Engineer: The target is a CinA C-terminal domain-containing protein from Eubacteriales: MEQCNKIIEILKNNNLSISGAESITGGLISSELVKVSGASDVFRGTLVSYQSSVKINTLKVDKQLIDKYTPVSIAVLSSMLDGAKNLFDTDIVYAITGSAGPTSYDGIPVGLVYYGISYKNHQYLHKKVYTGSRCDIIKEAKNDLIDLILEIIIK

The starting nanobody is: EVQLVESGGGLVQPGGSLRLSCAASGFTFSDSTLSWVRQAPGKGLEWIGTIFEGGFVLYNPSLKSLVTISRDNSKNTLYLQMNSLRAEDTATYYCAANDPDVLYVGGPHYKYWGQGTTVTVSS

The two are predicted to dock like this:
Amino acid sequence: MEQCNKIIEILKNNNLSISGAESITGGLISSELVKVSGASDVFRGTLVSYQSSVKINTLKVDKQLIDKYTPVSIAVLSSMLDGAKNLFDTDIVYAITGSAGPTSYDGIPVGLVYYGISYKNHQYLHKKVYTGSRCDIIKEAKNDLIDLILEIIIK
Amino acid sequence: EVQLVESGGGLVQPGGSLRLSCAASGFTFSDSTLSWVRQAPGKGLEWIGTIFEGGFVLYNPSLKSLVTISRDNSKNTLYLQMNSLRAEDTATYYCAANDPDVLYVGGPHYKYWGQGTTVTVSS
């Protein structure tokens, strides 16, 4: 919440807009942003692309990338950022995909998360393997993406 | 200590091809994300492309048909293949990287840079 207050303030002061695409977090990033008074001035929307079909059909992620690299990969993360940029046309776009467990799915390690943002034609992409419960993984990944957004826009 | 050393530059005639190499040390190469960036004389930096672990590559769309980026994890070496070279491809070519968990794409914000290798396309 404190970080999201700073994000909204900085975005407002610099006339910047933000949007995103979420998978593993299920809408938690957008939920944290909209709790801040004035969020409607800067936040345009988020797509919860939880299933691969939503990534393909709505974000226009190439199905062959998902087949080759899995939905939890740098290739799909980068494509989600491009798709959300095309969908919302904001200055900043965030995206996050990962595996919360408790069991592995199609060989994707539990706790593997890719998250990032697109800003000024640069992509800032992170890979991290989290430990803990399903809820711990989702919470920590959400916090890390929020921290990354703030880190990049402060400059 | 992270080190990136480019080689393979030189003089080449228009229409020619050239393969640049970047020898890397001081980090786990197979887990790394690596980029090629160039700078023409008197110009700013131009991102060419980025290769990720597993071999996925993102290219600068304006250069995508002209270049191929590859890696050989057994030799800790990054490659840039350039074809059909023109005078405007004259530049210093750099390989670049970030810390293993930070994967910048398309920008000048890389933590580690090689010294560069110069390619001159001239008849």
């Amino acid at each position: 919440m404190e970080q999201c207050n700073k994000i909204i303030e900085i975005l407002k002061n610099n006339n910047l807009s933000i949007s995103g695409a979420e998978s593993i977090t299920g809408g938690l990033i957008s939920s944290e942003l909209v709790k801040v008074s004035g969020a409607s001035d800067v936040f345009r929307g988020t797509l919860v692309s939880y299933q691969s079909s939503v990534k393909i059909n709505t974000l226009k992620v190439d199905k062959q990338l998902i087949d080759k690299y899995t939905p939890v990969s740098i290739a799909v993360l980068s494509s989600m950022l491009d798709g959300a940029k095309n969908l919302f046309d904001t200055d900043i776009v965030y995206a996050i995909t990962g595996s919360a467990g408790p069991t592995s799915y199609d060989g994707i390690p539990v706790g593997l998360v890719y998250y990032g943002i697109s800003y000024k034609n640069h992509q800032y992409l992170h890979k991290k393997v989290y430990t803990g419960s399903r809820c711990d993984i989702i919470k920590e990944a959400k916090n890390d993406l929020i921290d990354l957004i703030l880190e990049i826009i402060i400059k | 200590e992270v080190q990136l050393v480019e080689s393979g530059g030189g003089l080449v005639q228009p229409g020619g091809s050239l393969r640049l190499s970047c020898a890397a040390s001081g980090f786990t190469f197979s887990d790394s994300t690596l980029s090629w960036v160039r700078q023409a004389p008197g110009k700013g930096l131009e991102w060419i492309g980025t290769i990720f672990e597993g071999g996925f590559v993102l290219y600068n769309p304006s250069l995508k048909s002209l270049v191929t980026i590859s890696r050989d994890n057994s030799k800790n070496t990054l490659y840039l293949q350039m074809n059909s070279l023109r005078a405007e491809d004259t530049a210093t070519y750099y390989c670049a990287a970030n810390d293993p968990d930070v994967l910048y794409v398309g920008g000048p914000h890389y933590k580690y840079w090689g010294q560069g290798t110069t390619v001159t396309v001239s008849s």

Analyst: All structures and effects on binding described here are computed by a prediction model, not measured in a laboratory.

Engineer: With each chain numbered sequentially, the first trial is Phe52→Trp + Leu103→Trp, in the binder's CDR2 and CDR3 loops. What happens?

Analyst: Both original residues rest against the target's Ile74 and Leu125, and Leu103 forms a backbone-to-backbone hydrogen bond with Leu125. Predicted binding is about the same. The tryptophans keep those contacts, and Trp103 also reaches target Tyr114 and Lys127, but the extra surface apparently adds little. The starting design remains the incumbent, the best so far.

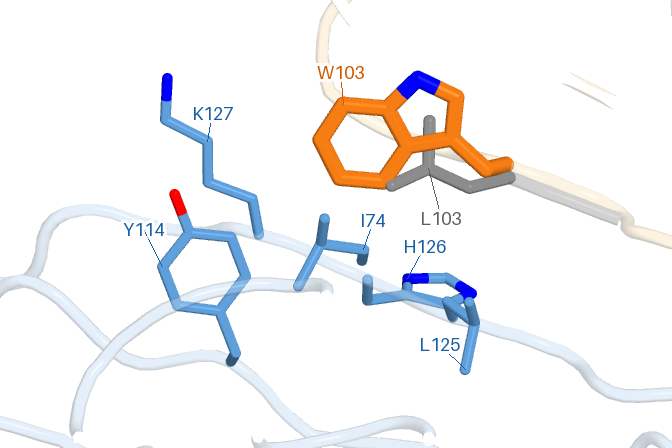
Leu103→Trp, with the old side chain gray, the new one orange, and target residues, including Ile74, Tyr114 and Leu125, blue. In every panel, a dashed line is a polar contact in that particular model; a bond that most other predictions lack is treated as absent in the text.

Engineer: What about Asp101→Gly in CDR3?

Analyst: Asp101 hydrogen-bonds through its backbone to target His126. The replacement is computed to be neutral. Glycine only skims target Leu125, His126 and Lys127, suggesting that the aspartate is dispensable.

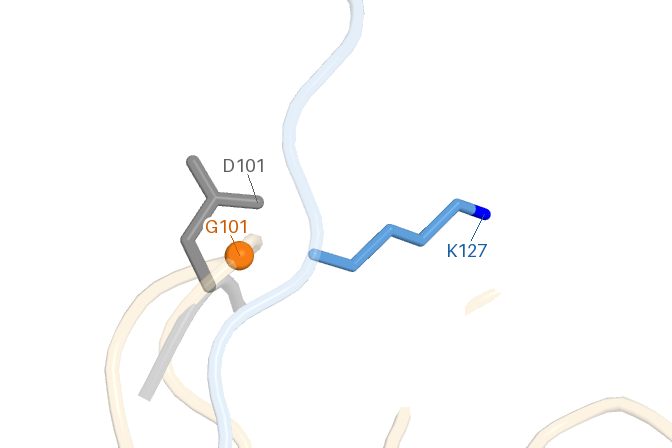
Asp101→Gly, shown with target Lys127.

Engineer: And His109→Tyr, farther along CDR3?

Analyst: His109 grazes the target's His122, Tyr124 and Lys155. There is no appreciable predicted change. The tyrosine finds no lasting partner, so in this design the position seems peripheral.

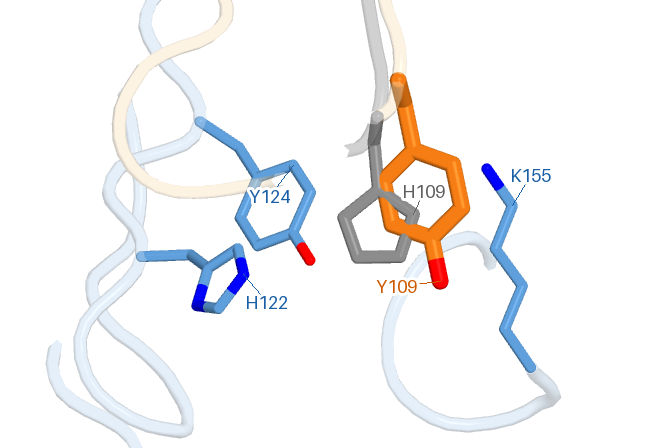
His109→Tyr, shown with target His122, Tyr124 and Lys155.

Engineer: How does Val102→Leu fare?

Analyst: This CDR3 valine has only faint contact with target Leu125 and His126. Predicted binding holds level. Leucine makes no consistent contact, so its added carbon probably has nothing to lie against.

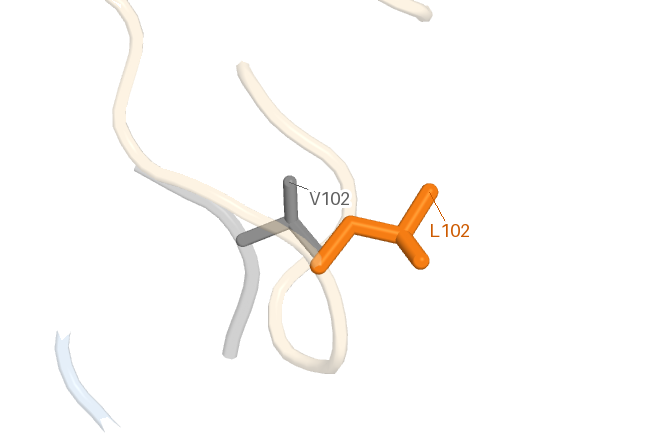
Val102→Leu, with the old binder laid onto the new pose and no target residue near enough to draw.

Engineer: What does Phe52→Leu + Val105→Thr do?

Analyst: Phe52 lies against target Ile74 and Leu125, while Val105 in CDR3 pairs backbones with target Gln123. This variant is predicted to bind worse. Leu52 keeps only Ile74, and Thr105 pairs with Leu125 instead of Gln123. Reduced hydrophobic cover or a shift along the target strand could be responsible, but the trial cannot separate them.

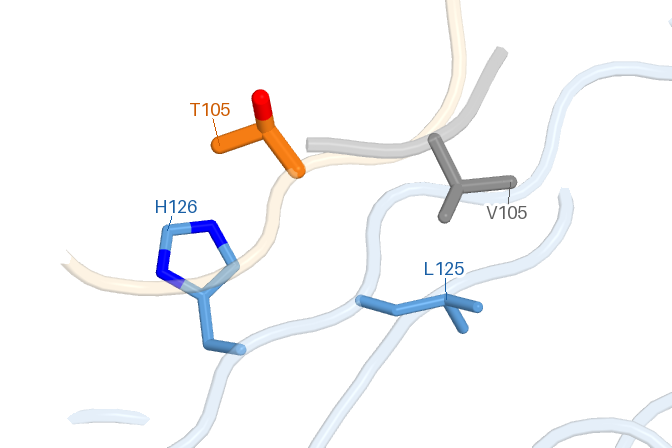
Val105→Thr, with the old binder laid onto the new pose, beside target Leu125 and His126.

Engineer: What about Phe56→Tyr + Leu58→Lys + Asp101→Gly + Leu103→Tyr?

Analyst: In CDR2, Phe56 nestles against Leu65, Tyr69 and Ala75 on the target's helices, and Leu58 brushes target Ser78 and Gln123. Asp101 bonds to target His126, and Leu103 covers target Ile74 and Leu125. The combination is a predicted gain and becomes the incumbent.

Lys58 hydrogen-bonds to Ser78 and forms a salt bridge with target Asp82. Tyr56 keeps its neighbors and bonds through its backbone to Tyr69. Gly101 pairs backbones with target Lys127, and Tyr103 extends its contacts to His126 and Lys127. Matching a positive charge to Asp82 plausibly helps, though no single replacement can take the credit.

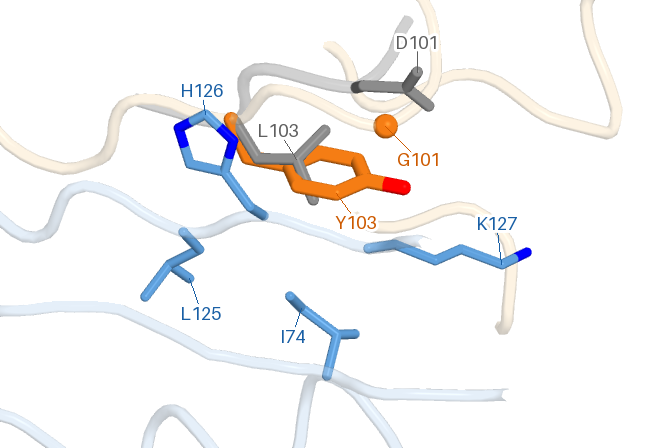
Leu103→Tyr + Asp101→Gly, shown with target Ile74, Leu125, His126 and Lys127.

Engineer: On that incumbent, what does Val102→Ile do?

Analyst: Val102 now leans on target His126. The replacement is computed to be neutral. Isoleucine meets the same residue, and extra bulk here again seems to offer nothing.

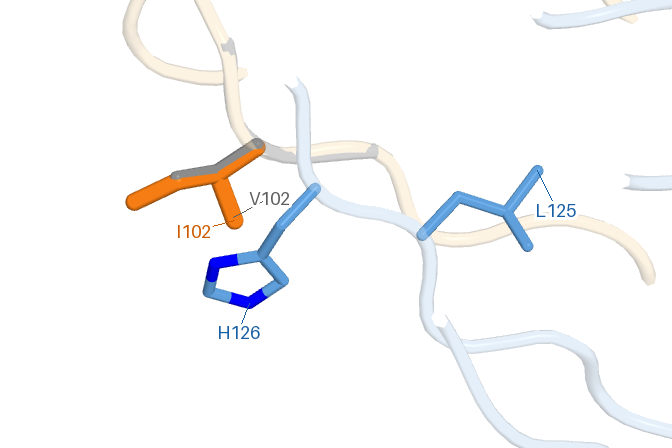
Val102→Ile, shown with target Leu125 and His126.

Engineer: And Gly55→His + His109→Gln?

Analyst: Gly55 in CDR2 skims target Tyr69, and His109 now rests on target Tyr124. Predicted binding is essentially unchanged. His55 and Gln109 only graze those respective partners, which suggests that the His109 contact with Tyr124 matters little.

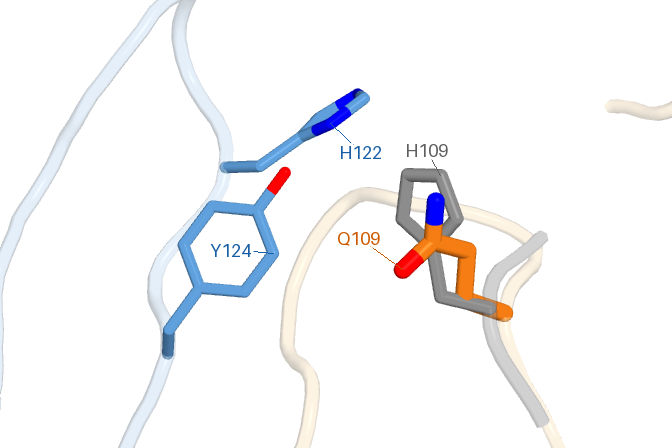
His109→Gln, shown with target His122 and Tyr124.

Engineer: How does Glu53→Asp + Val105→Pro + Gly106→Asn + Gly107→Pro turn out?

Analyst: Glu53 in CDR2 forms a salt bridge with target Lys127. The backbones of Val105 and Gly106 bond to target Gln123 and His122 respectively, and Gly107 brushes His122. The set is computed to be unfavorable. Asp53 retains the bridge and Pro107 has no stable contact, while Pro105 and Asn106 touch their partners without the hydrogen bonds. Proline lacks an amide hydrogen and restricts the backbone, so disrupted strand pairing is a likely cause, though not an isolated one.

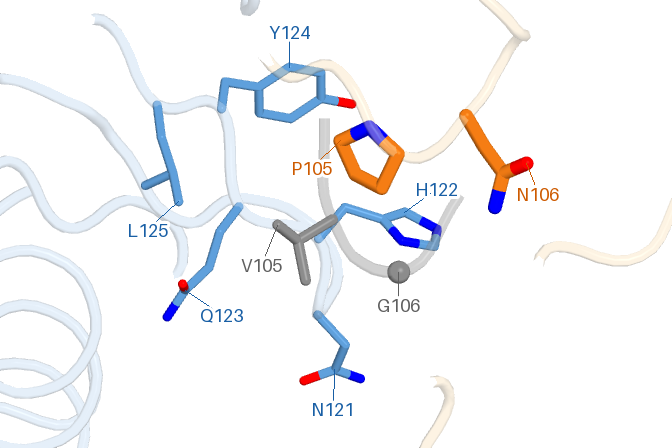
Val105→Pro + Gly106→Asn, shown with the target stretch from Asn121 to Leu125.

Engineer: What happens with Tyr103→Phe?

Analyst: Tyr103 spans target Ile74, Leu125, His126 and Lys127, pairing backbones with Leu125. There is neither a predicted gain nor a loss. Phenylalanine preserves all of this, so the hydroxyl appears unnecessary. The incumbent keeps tyrosine.

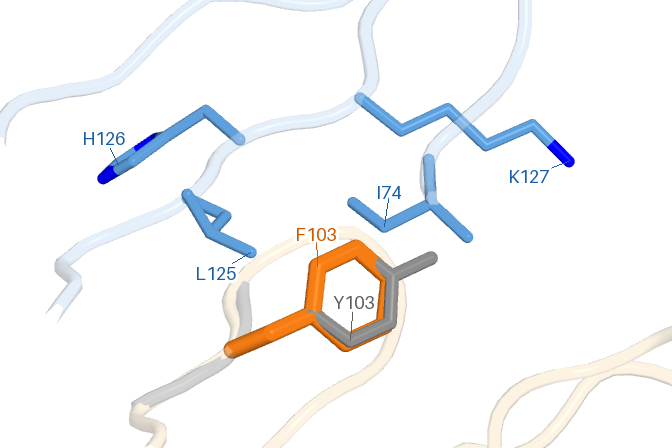
Tyr103→Phe, shown with target Ile74, Leu125, His126 and Lys127.

Engineer: And Glu53→Arg?

Analyst: Glu53 pairs its negative charge with target Lys127. The arginine variant is predicted to bind worse. Two positive charges now sit close together, and binder Tyr103 loses its contact with Lys127. Repulsion is the likely explanation.

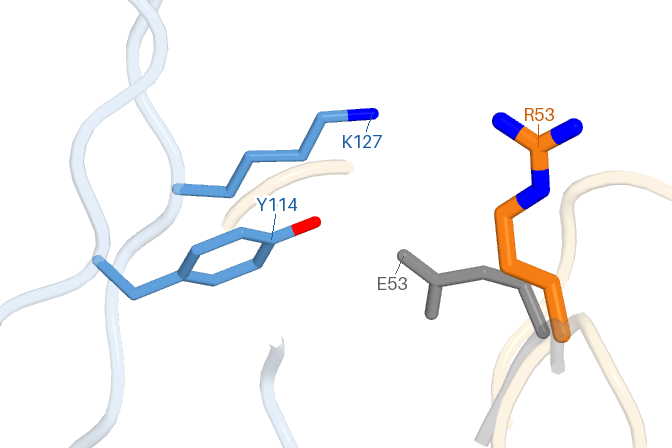
Glu53→Arg, shown with target Tyr114 and Lys127.

Engineer: What about Gly54→Asp, next door in CDR2?

Analyst: Gly54 makes only glancing contact with target Tyr69. This replacement is computed to be favorable and joins the incumbent. Asp54 settles against Tyr69, and binder Tyr104 now touches and hydrogen-bonds to target His122. Meanwhile, binder Gly101 and Gly106 lose their backbone bonds, and Val102 leaves target His126. A side chain against Tyr69 may help directly, or the benefit may come from the rearranged CDR3 contacts.

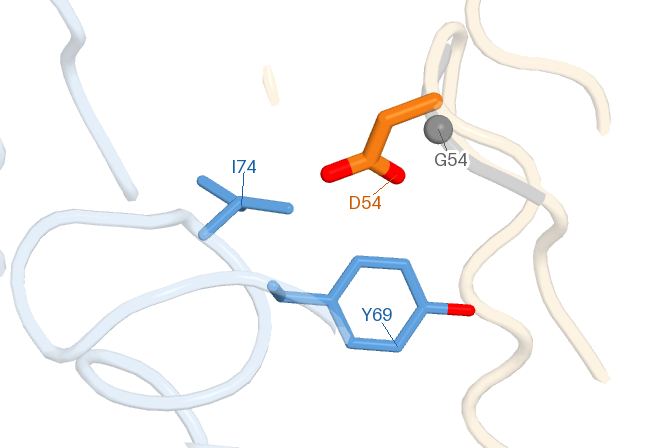
Gly54→Asp, shown with target Tyr69 and Ile74.

Engineer: What does Glu53→Asp + His109→Tyr do from there?

Analyst: Glu53 still bridges to target Lys127, while His109 just reaches target His122. The pair is predicted to bind better, and both are carried forward. Asp53 gives up the bridge and only brushes Lys127, whereas Tyr109 lies against His122. That ring contact may outweigh the lost bridge. Because His109→Tyr alone is neutral in the starting design, any benefit from it seems to depend on the other replacements.

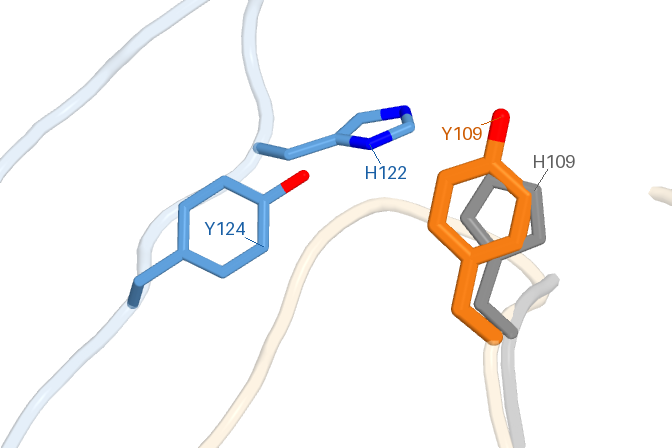
His109→Tyr, shown with target His122 and Tyr124.

Engineer: How does Gly106→Asn fare alone?

Analyst: Gly106 sits lightly beside target Asn121 and His122. The result is a large predicted loss. Asn106 hydrogen-bonds to the backbone of Asn121 and through its own backbone to His122, but binder Tyr104 loses its hold on His122. Glycine may permit a loop shape that positions Tyr104, something the new bonds do not make up for.

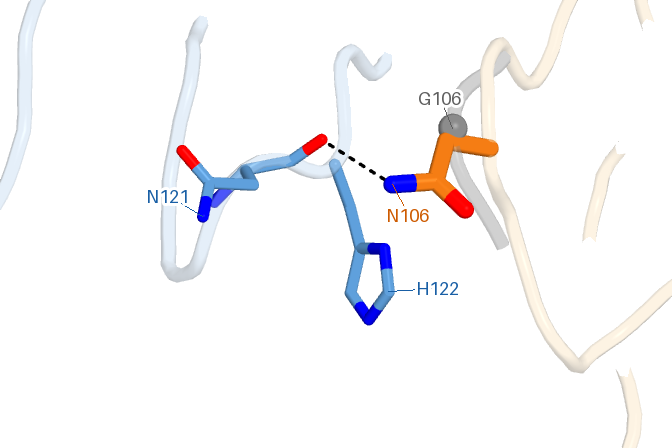
Gly106→Asn, shown with target Asn121 and His122.

Engineer: And Gly55→Trp + Tyr56→Ile + Val105→Asn + Tyr109→Arg?

Analyst: Gly55 skims target Tyr69, and Tyr56 sits among target Leu65, Tyr69, Ile74 and Ala75. Val105 pairs with target Gln123, and Tyr109 rests on target His122. This variant is predicted to bind far worse. It cannot be placed reliably on the target, so no new contacts explain the result. Removing two aromatic side chains from the interface may contribute.

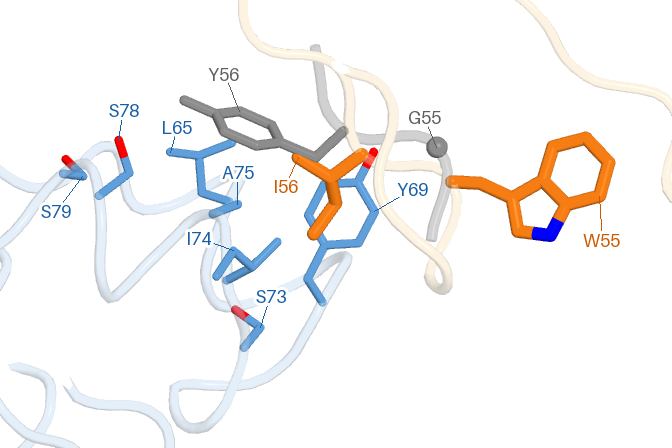
Tyr56→Ile + Gly55→Trp, shown with target residues including Leu65, Tyr69, Ile74 and Ala75.

Engineer: What about Val105→Leu?

Analyst: Val105 both touches target Gln123 and bonds to its backbone. Leucine is computed to be unfavorable. It keeps those interactions and reaches target Leu125, and some other CDR3 contacts return. However, binder Phe52 loses Leu125, and Tyr109 loses target His122. The larger side chain may displace more useful contacts than it creates.

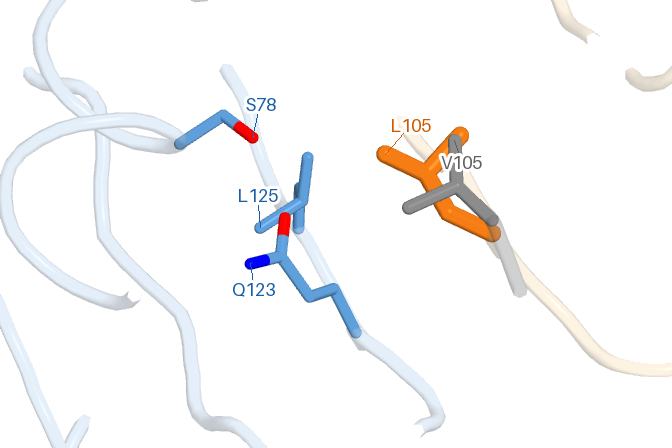
Val105→Leu, shown with target Ser78, Gln123 and Leu125.

Engineer: Which design comes out best overall?

Analyst: The incumbent, carrying Glu53→Asp + Gly54→Asp + Phe56→Tyr + Leu58→Lys + Asp101→Gly + Leu103→Tyr + His109→Tyr. It is predicted to bind far better than the start, with a confidently modelled interface. Its sequence is: EVQLVESGGGLVQPGGSLRLSCAASGFTFSDSTLSWVRQAPGKGLEWIGTIFDDGYVKYNPSLKSLVTISRDNSKNTLYLQMNSLRAEDTATYYCAANDPGVYYVGGPYYKYWGQGTTVTVSS

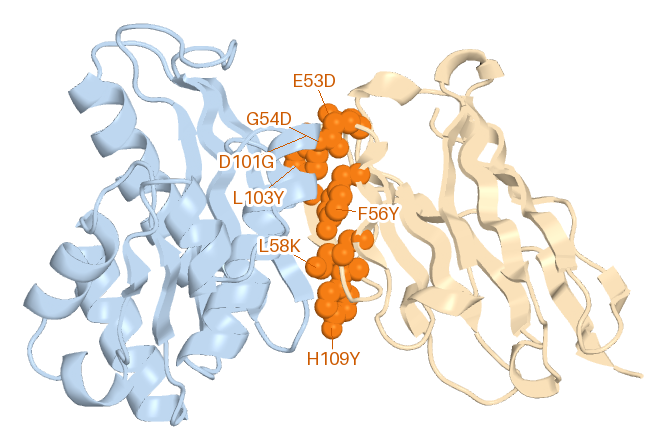
The whole final complex, with the target pale blue, the binder pale orange, and side chains that differ from the start as orange spheres.

Engineer: What does this target want from a binder?

Analyst: The predictions favor a CDR2 that covers the target's helices and a CDR3 that runs along its strand. In CDR2, that means an aromatic ring at 52 against target Ile74 and Leu125, and another at 56 among target Leu65, Tyr69, Ile74 and Ala75. Asp54 meets Tyr69, and Lys58 complements target Ser78 and Asp82. Only Asp54 shows a predicted gain as a lone replacement.

In CDR3, they favor backbone pairing from positions 103 and 105 to target Leu125 and Gln123. Tyrosine or phenylalanine serves at 103, valine suits 105, and glycine suits 106, with Tyr104 and Tyr109 both against target His122.

They argue against a positive charge at 53 near target Lys127, leucine at 105 and, especially, asparagine at 106. Every variant that replaces Val105 is a predicted loss, while enlarging Val102 makes little difference. Added contacts alone are a poor guide here, particularly when they cost the binder's aromatic rings their places on target Leu125 and His122.